The target is a ribbon-helix-helix domain-containing protein from Alphaproteobacteria.

Target sequence: MLKKHSIIIAGHASSITMEPAFWDELKKISERDGVSINQLVSVIDTDRDGNLSSAIRLFVLNDLKKRLAAD

Starting nanobody: QVQLVETGGGLVQPGGSLRLSCTASGFTSGVREMHWVRQAPGKGLEWLSSIYGLAGYYRYADSVKGRFTISRDNAKNTLYLQMNSLQPDDTAVYFCARSDIDGTGGKLKYWGQGTQVTVSS

This is the structural model for those sequences.
Amino acid sequence: MLKKHSIIIAGHASSITMEPAFWDELKKISERDGVSINQLVSVIDTDRDGNLSSAIRLFVLNDLKKRLAAD
Amino acid sequence: QVQLVETGGGLVQPGGSLRLSCTASGFTSGVREMHWVRQAPGKGLEWLSSIYGLAGYYRYADSVKGRFTISRDNAKNTLYLQMNSLQPDDTAVYFCARSDIDGTGGKLKYWGQGTQVTVSS
Repeated sequence: MLKKHSIIIAGHASSITMEPAFWDELKKISERDGVSINQLVSVIDTDRDGNLSSAIRLFVLNDLKKRLAAD
Repeated sequence: QVQLVETGGGLVQPGGSLRLSCTASGFTSGVREMHWVRQAPGKGLEWLSSIYGLAGYYRYADSVKGRFTISRDNAKNTLYLQMNSLQPDDTAVYFCARSDIDGTGGKLKYWGQGTQVTVSS
């Protein structure tokens, strides 16, 4: 089920829609790295090639892959 | 504007050590996957090591595992490569690079100018 989340990007209120599984992983990454959700989403938004929700899902997938591949 | 600047290269004798630095500007390197890559004379690029996330998830190529250590100082936005037990085969231009955040696996989009490391008696 998609859920709507409020965020601030570049000083503007915005929202994104995302499955809880991906959003919960994004929150875990934020807590692990000591970076706010807004900061993390802003970094993702800067580099994205497609829409923001898709970019966040790919970021979460990449995080999991990198943790699994780590020595 | 993304910029990466490598320093710390030089001439060293076999068995010696060097620490390379890569100072990043235009982005916060701590939340990115950062890489060290080298190019020996007349050869292709060889990936050496990566660091991902502020928690520090590391990978190393087998050729350097145990001798090279990647690290990062987030306050200085700087990536390091500590190279120990250097041998003539380690002679190369060493680059730092950043991959895209979208998870396309090893695509290195942003590169520094490189720093020369020469290992010779």

All structures and effects on binding described here were predicted computationally, not measured.

## Design 1: Y52->R and L54->I

Nanobody Y52, in CDR2, hydrogen-bonded to target D63 and lay against D63 and K66, while nearby L54 touched target D33. With both mutated, the design ranked far below the start and gave no reliable pose. Arginine may fit poorly beside the target's positive K66, though either mutation could be responsible.

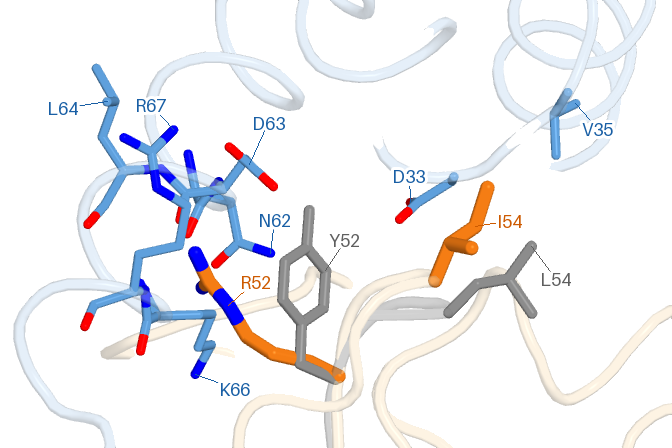
Y52->R and L54->I laid onto the earlier pose near target D33, D63 and K66, with old side chains gray, new ones orange and target residues blue. The close-ups each come from a single predicted structure, whose polar contacts are dashed; the discussion ignores those that don't recur across predictions.

## Design 2: T28->M and D100->S

Neither T28 in CDR1 nor D100 in CDR3 had a steady target contact. The modelled interaction got stronger, making this the current lead. M28 still had no steady partner and S100 only grazed target D47, while binder V31 moved from target V43 to D33, L40 and F59. Removing a negative charge near D47 may have helped, but the mutations were not tested separately.

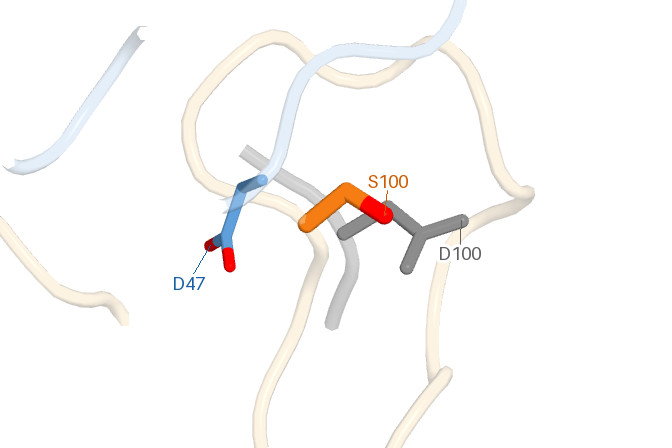
D100->S beside target D47.

## Design 3: R32->Y and D102->P

Binder R32, in CDR1, formed a salt bridge with target D47. In CDR3, D102 touched target A55 and made a backbone hydrogen bond to N62. This design ranked far lower than the current lead. The pose shifted, with Y32 meeting target V43 and hydrogen-bonding to D47, and P102 resting on target V43, I44 and F59. The new packing probably could not repay the lost charge pair and backbone bond.

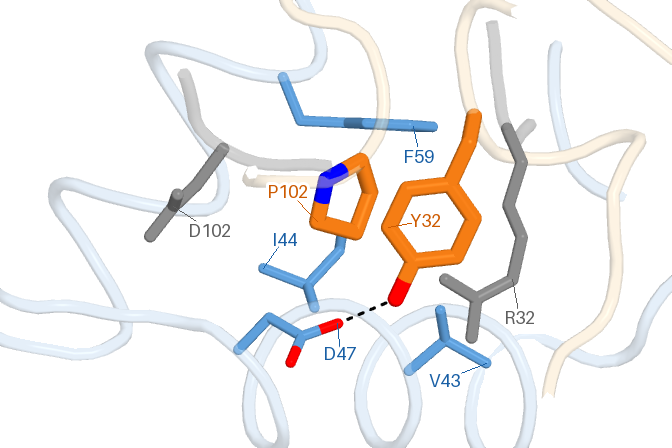
D102->P and R32->Y near target V43, I44, D47 and F59, with the old binder laid onto the new pose.

## Design 4: G30->A and E33->Y

In CDR1, G30 brushed target D33, and E33 lay against target K66 in a salt bridge. The modelled interaction got much weaker, and the nanobody could not be placed with confidence. Losing the charge that paired with the lysine is a plausible cause.

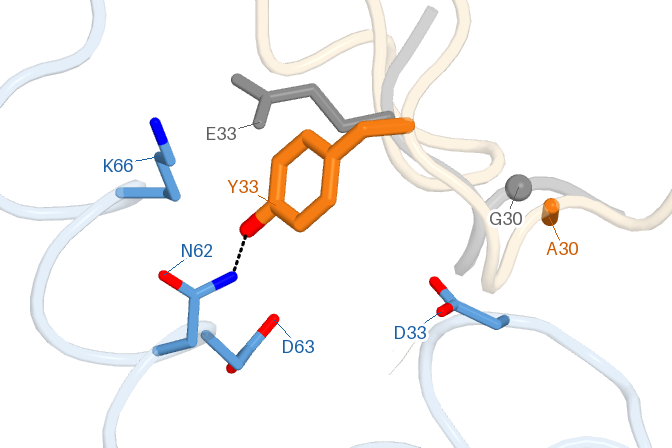
E33->Y and G30->A with target D33, N62, D63 and K66.

## Design 5: Y52->R and R98->Y

Binder Y52 sat against target D63 and K66, while R98 in CDR3 was salt-bridged to target D47. The ranking fell steeply. No dependable pose emerged, perhaps because polar anchors in separate parts of the site were removed together.

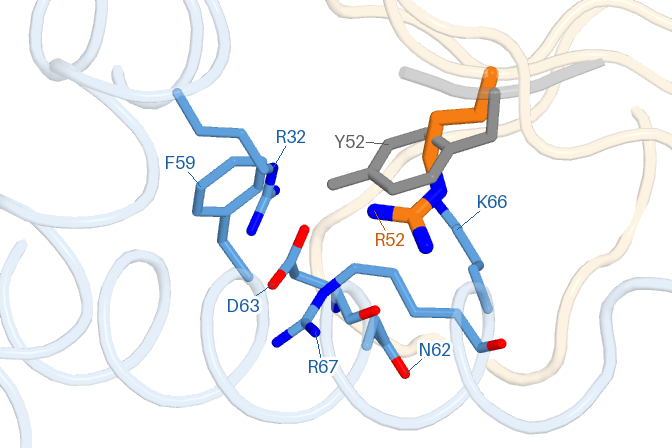
Y52->R laid onto the earlier pose near target D63, K66 and R67.

## Design 6: R32->V and Y57->Q

Binder R32 paired with target D47, and Y57 in CDR2 covered target R67 and A70. The design ranked lower. V32 found no steady contact, Q57 kept only target A70, and the backbone bond from binder Y58 to target D71 disappeared. Both the missing charge and the missing ring may have contributed.

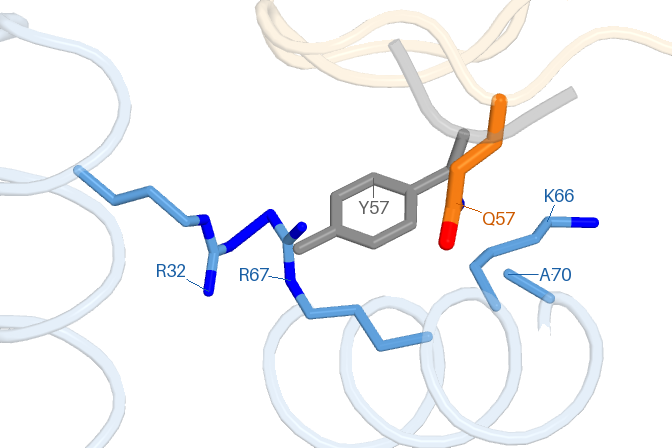
Y57->Q near target R32, K66, R67 and A70.

## Design 7: S29->D and Y58->T

S29 in CDR1 just reached target V35, and Y58 in CDR2 bonded backbone to backbone with target D71. Mutating them weakened the modelled interaction. T58 kept that bond and D29 lay against target V43, while binder D102 came close to the target's acidic D49. A carboxylate on a hydrophobic surface, or that charge repulsion, could explain the drop.

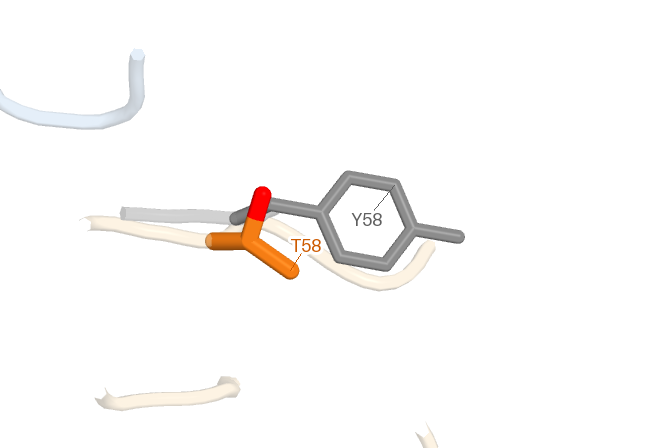
Y58->T, with no target residue close enough to be drawn.

## Design 8: Y52->R and R59->S

Within CDR2, Y52 engaged target D63 and K66, and R59 rested on target A69 and A70. The result ranked far lower, with no trustworthy pose. Arginine at 52 had now fared badly with three different partner mutations, which points toward a need for the tyrosine.

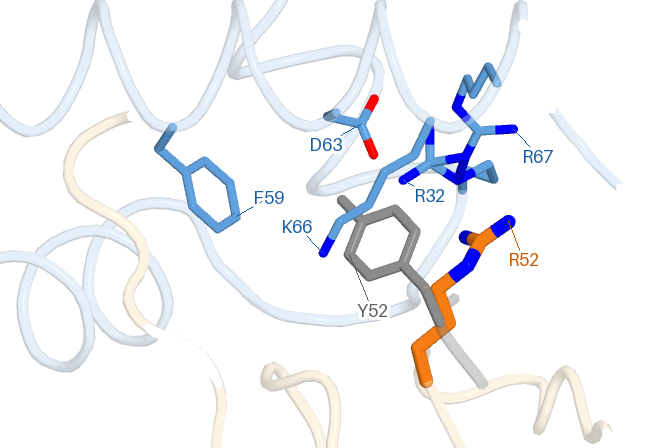
Y52->R among target F59, D63, K66 and R67.

## Design 9: G30->K and Y58->S

Binder G30 skimmed target D33, and Y58 held target D71 through its backbone. The ranking was about unchanged, so design 2 remained the current lead. K30 hydrogen-bonded to the backbone of target D33 and touched V35, but binder E33 lost its salt bridge to target K66, possibly cancelling the gain. S58 retained the main-chain bond, which apparently needed no aromatic ring.

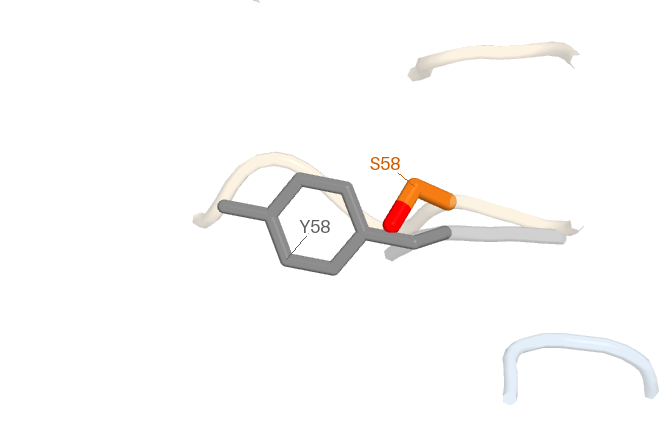
Y58->S, with no target residue within drawing distance.

## Design 10: Y58->K and I101->V

Binder Y58 bonded to target D71. I101 in CDR3 nestled among target V43, I44, D47 and F59, with a backbone hydrogen bond to D47. The modelled interaction stayed about level, and neither mutation was kept. Both new residues preserved those contacts, suggesting that the slightly smaller valine could cover the same hydrophobic patch.

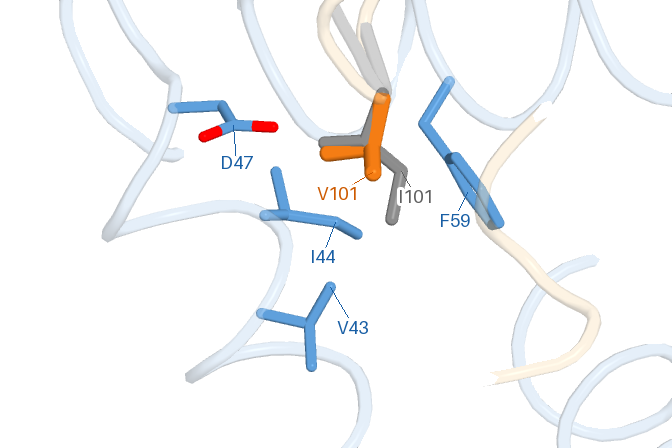
I101->V against target V43, I44, D47 and F59.

## Design 11: E33->D and L54->V

Binder E33 paired with target K66, and L54 touched target D33 and bonded to it through the binder backbone. The design ranked much lower. The new aspartate kept the salt bridge, but V54 lost the backbone bond and binder Y52 lost its hydrogen bond to target D63. The shorter side chains may have pulled neighboring contacts out of alignment, a risk even with conservative mutations.

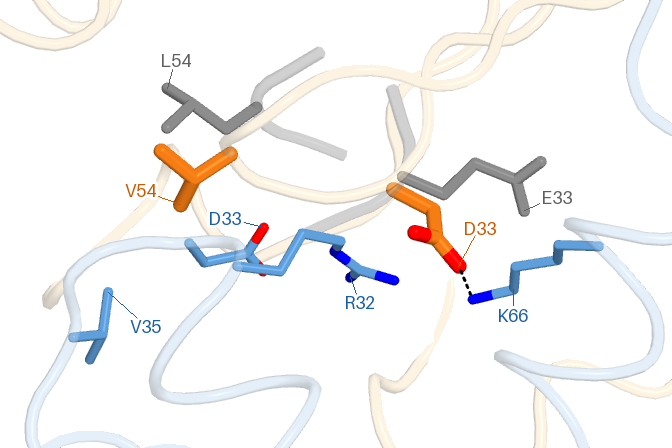
L54->V and E33->D near target R32, D33, V35 and K66.

## Design 12: R59->S and D102->P

Binder R59 lay over target A69 and A70, and D102 contacted target A55 and N62. Here the modelled interaction got weaker. S59 had no steady contact, and P102 touched target N62 without the hydrogen bond. Serine's short reach and proline's lack of a backbone NH are both possible reasons.

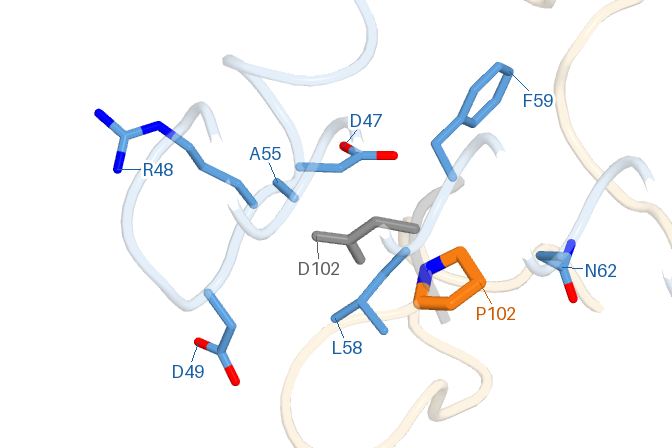
D102->P near target A55, L58, F59 and N62.

## Design 13: E33->N and Y57->F

Binder E33 supplied the salt bridge to target K66, and Y57 leaned on target R67 and A70. This pair ranked far lower and left the pose uncertain. Since phenylalanine keeps the ring, neutralizing position 33 seems the likelier cause, although the tyrosine hydroxyl may also matter.

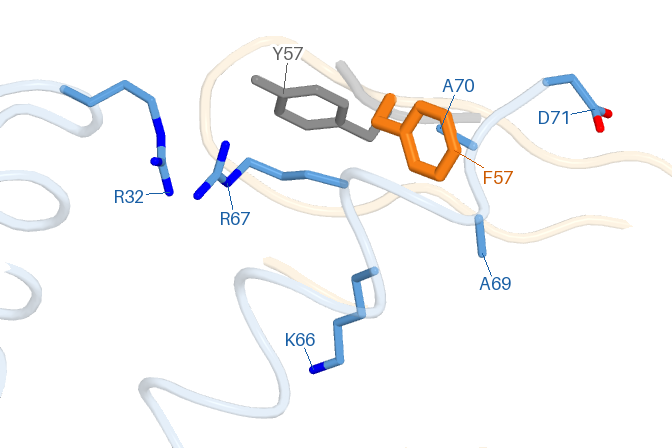
Y57->F laid onto the earlier pose near target R32, R67 and A70.

## Design 14: Y52->R and D102->T

Binder Y52 contacted target D63 and K66, while D102 contacted target A55 and N62. A much weaker modelled interaction followed, without a reliable pose. That matched every earlier design carrying Y52->R, so it said little about threonine at 102.

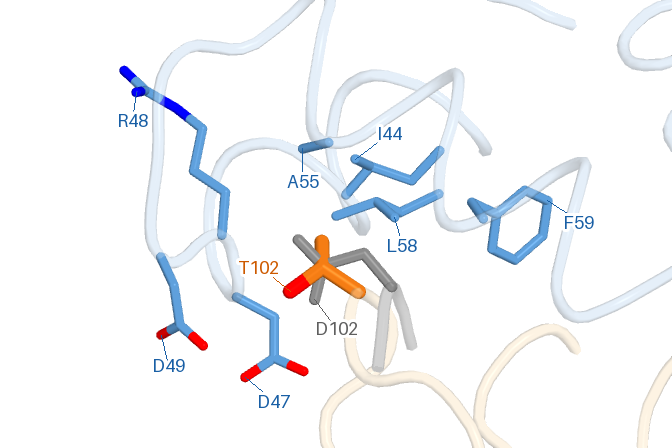
D102->T near target D49, A55, L58 and F59.

## Design 15: Y52->L and D102->T

This time leucine replaced the tyrosine facing target D63 and K66, again with threonine replacing the aspartate by target A55 and N62. The design ranked far below the current lead and could not be confidently placed. Arginine's charge was therefore probably not the whole problem, as leucine also lacks the ring and hydroxyl, though D102->T could share the blame.

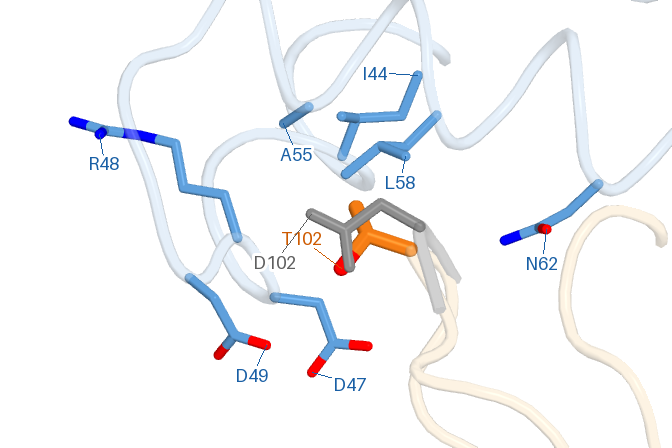
D102->T near target D49, A55, L58 and N62.

## Design 16: S29->F and L54->P

Binder S29 grazed target V35, and L54 met target D33 through packing and a backbone hydrogen bond. The design ranked higher and became the current lead, adding both mutations to M28 and S100. F29 had no steady contact, and P54 stayed on target D33 without the bond. Binder M28 now reached target V43, and V31 shifted onto target V35. Proline may have stiffened CDR2, or CDR1 may have settled better, but the contacts leave the cause unclear.

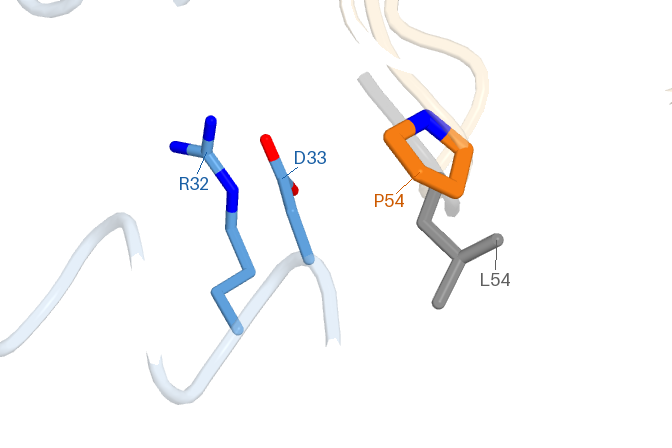
L54->P beside target R32 and D33.

## Design 17: Y57->K and I101->V

In the current lead, Y57 lay against target R32, R67 and A70, and I101 against target V43, I44, D47 and F59. The modelled interaction weakened sharply, leaving no dependable pose. As I101->V was tolerated in design 10, the likelier culprit was a lysine placed near two target arginines.

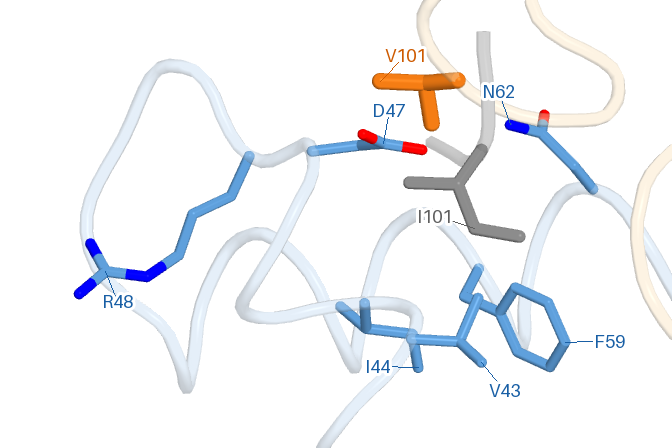
I101->V near target V43, I44, D47 and F59.

## Design 18: Y58->T and R59->S

Binder Y58 touched target D71 and shared a backbone bond with it, while R59 stretched across target A69, A70 and D71. The ranking went down. T58 kept the bond, but S59 only brushed the alanines, and binder D102 lost its bond to target N62. As in design 12, losing arginine's long side chain probably cost useful packing.

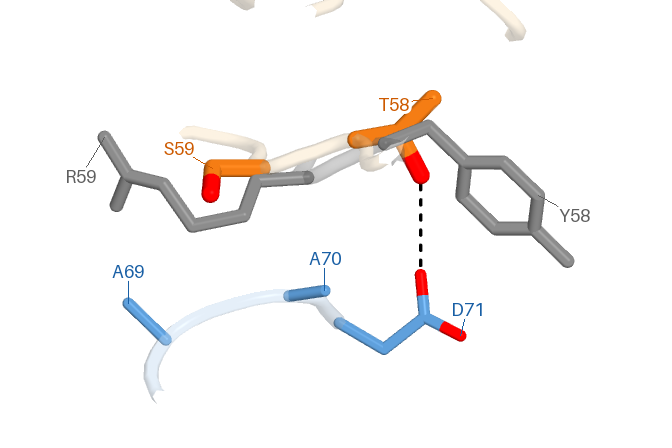
R59->S and Y58->T alongside target A69, A70 and D71.

## Design 19: Y58->T and D102->I

Binder Y58 contacted target D71, and D102 offered only a backbone hydrogen bond to target N62. The modelled interaction got stronger, and both mutations were kept. I102 packed against target A55, L58 and F59, binder I101 took over the bond to N62, and T58 held its backbone bond. Because Y58->T had also appeared in lower-ranked designs, the gain most likely came from matching a hydrophobic patch with a hydrophobic side chain.

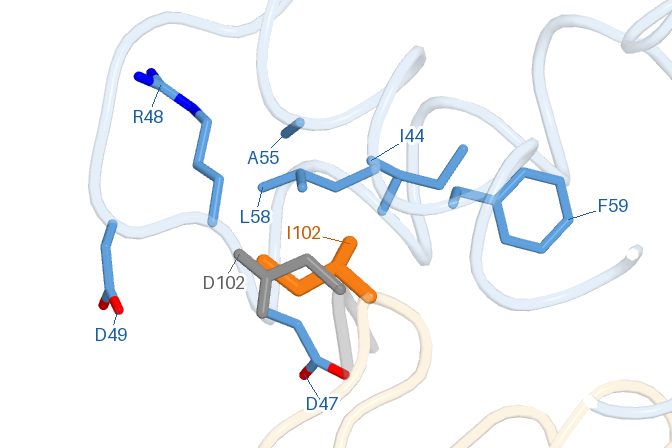
D102->I near target I44, A55, L58 and F59.

## What this target wants from a binder

Design 19 was the best overall and ranked far above the start, with a confidently predicted interface. It carried T28->M, S29->F, L54->P, Y58->T, D100->S and D102->I.

Final sequence: QVQLVETGGGLVQPGGSLRLSCTASGFMFGVREMHWVRQAPGKGLEWLSSIYGPAGYTRYADSVKGRFTISRDNAKNTLYLQMNSLQPDDTAVYFCARSSIIGTGGKLKYWGQGTQVTVSS

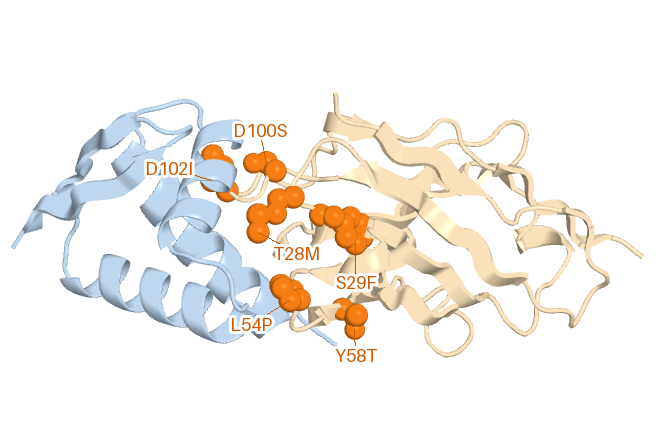
The final complex, with the target pale blue, the binder pale orange and side chains that differ from the start as orange spheres.

The predictions favor branched hydrophobic residues at binder 101 and 102, covering target V43, I44, A55, L58 and F59, with binder M28 and V31 on target V35 and V43. Around this packing they favor matched polar partners: binder R32 and R98 for target D47, a full-length glutamate at 33 for target K66, and tyrosine at 52 for target D63 and K66. Proline at 54 suited the contact with target D33.

Near the target's C-terminus, they favor tyrosine at 57 over target R67 and A70, and arginine at 59 over target A69. Target D71 is held by binder K65 and the backbones of 58 and 60, so the side chain at 58 can vary.

With the caveat that mutations always came in pairs, the predictions argue against replacing binder Y52 or R32, shortening or neutralizing E33, and using lysine or glutamine at 57, serine at 59 or proline at 102. They also lean against acidic residues at 29, 100 and 102, near the target's hydrophobic patch and its acidic D47 and D49.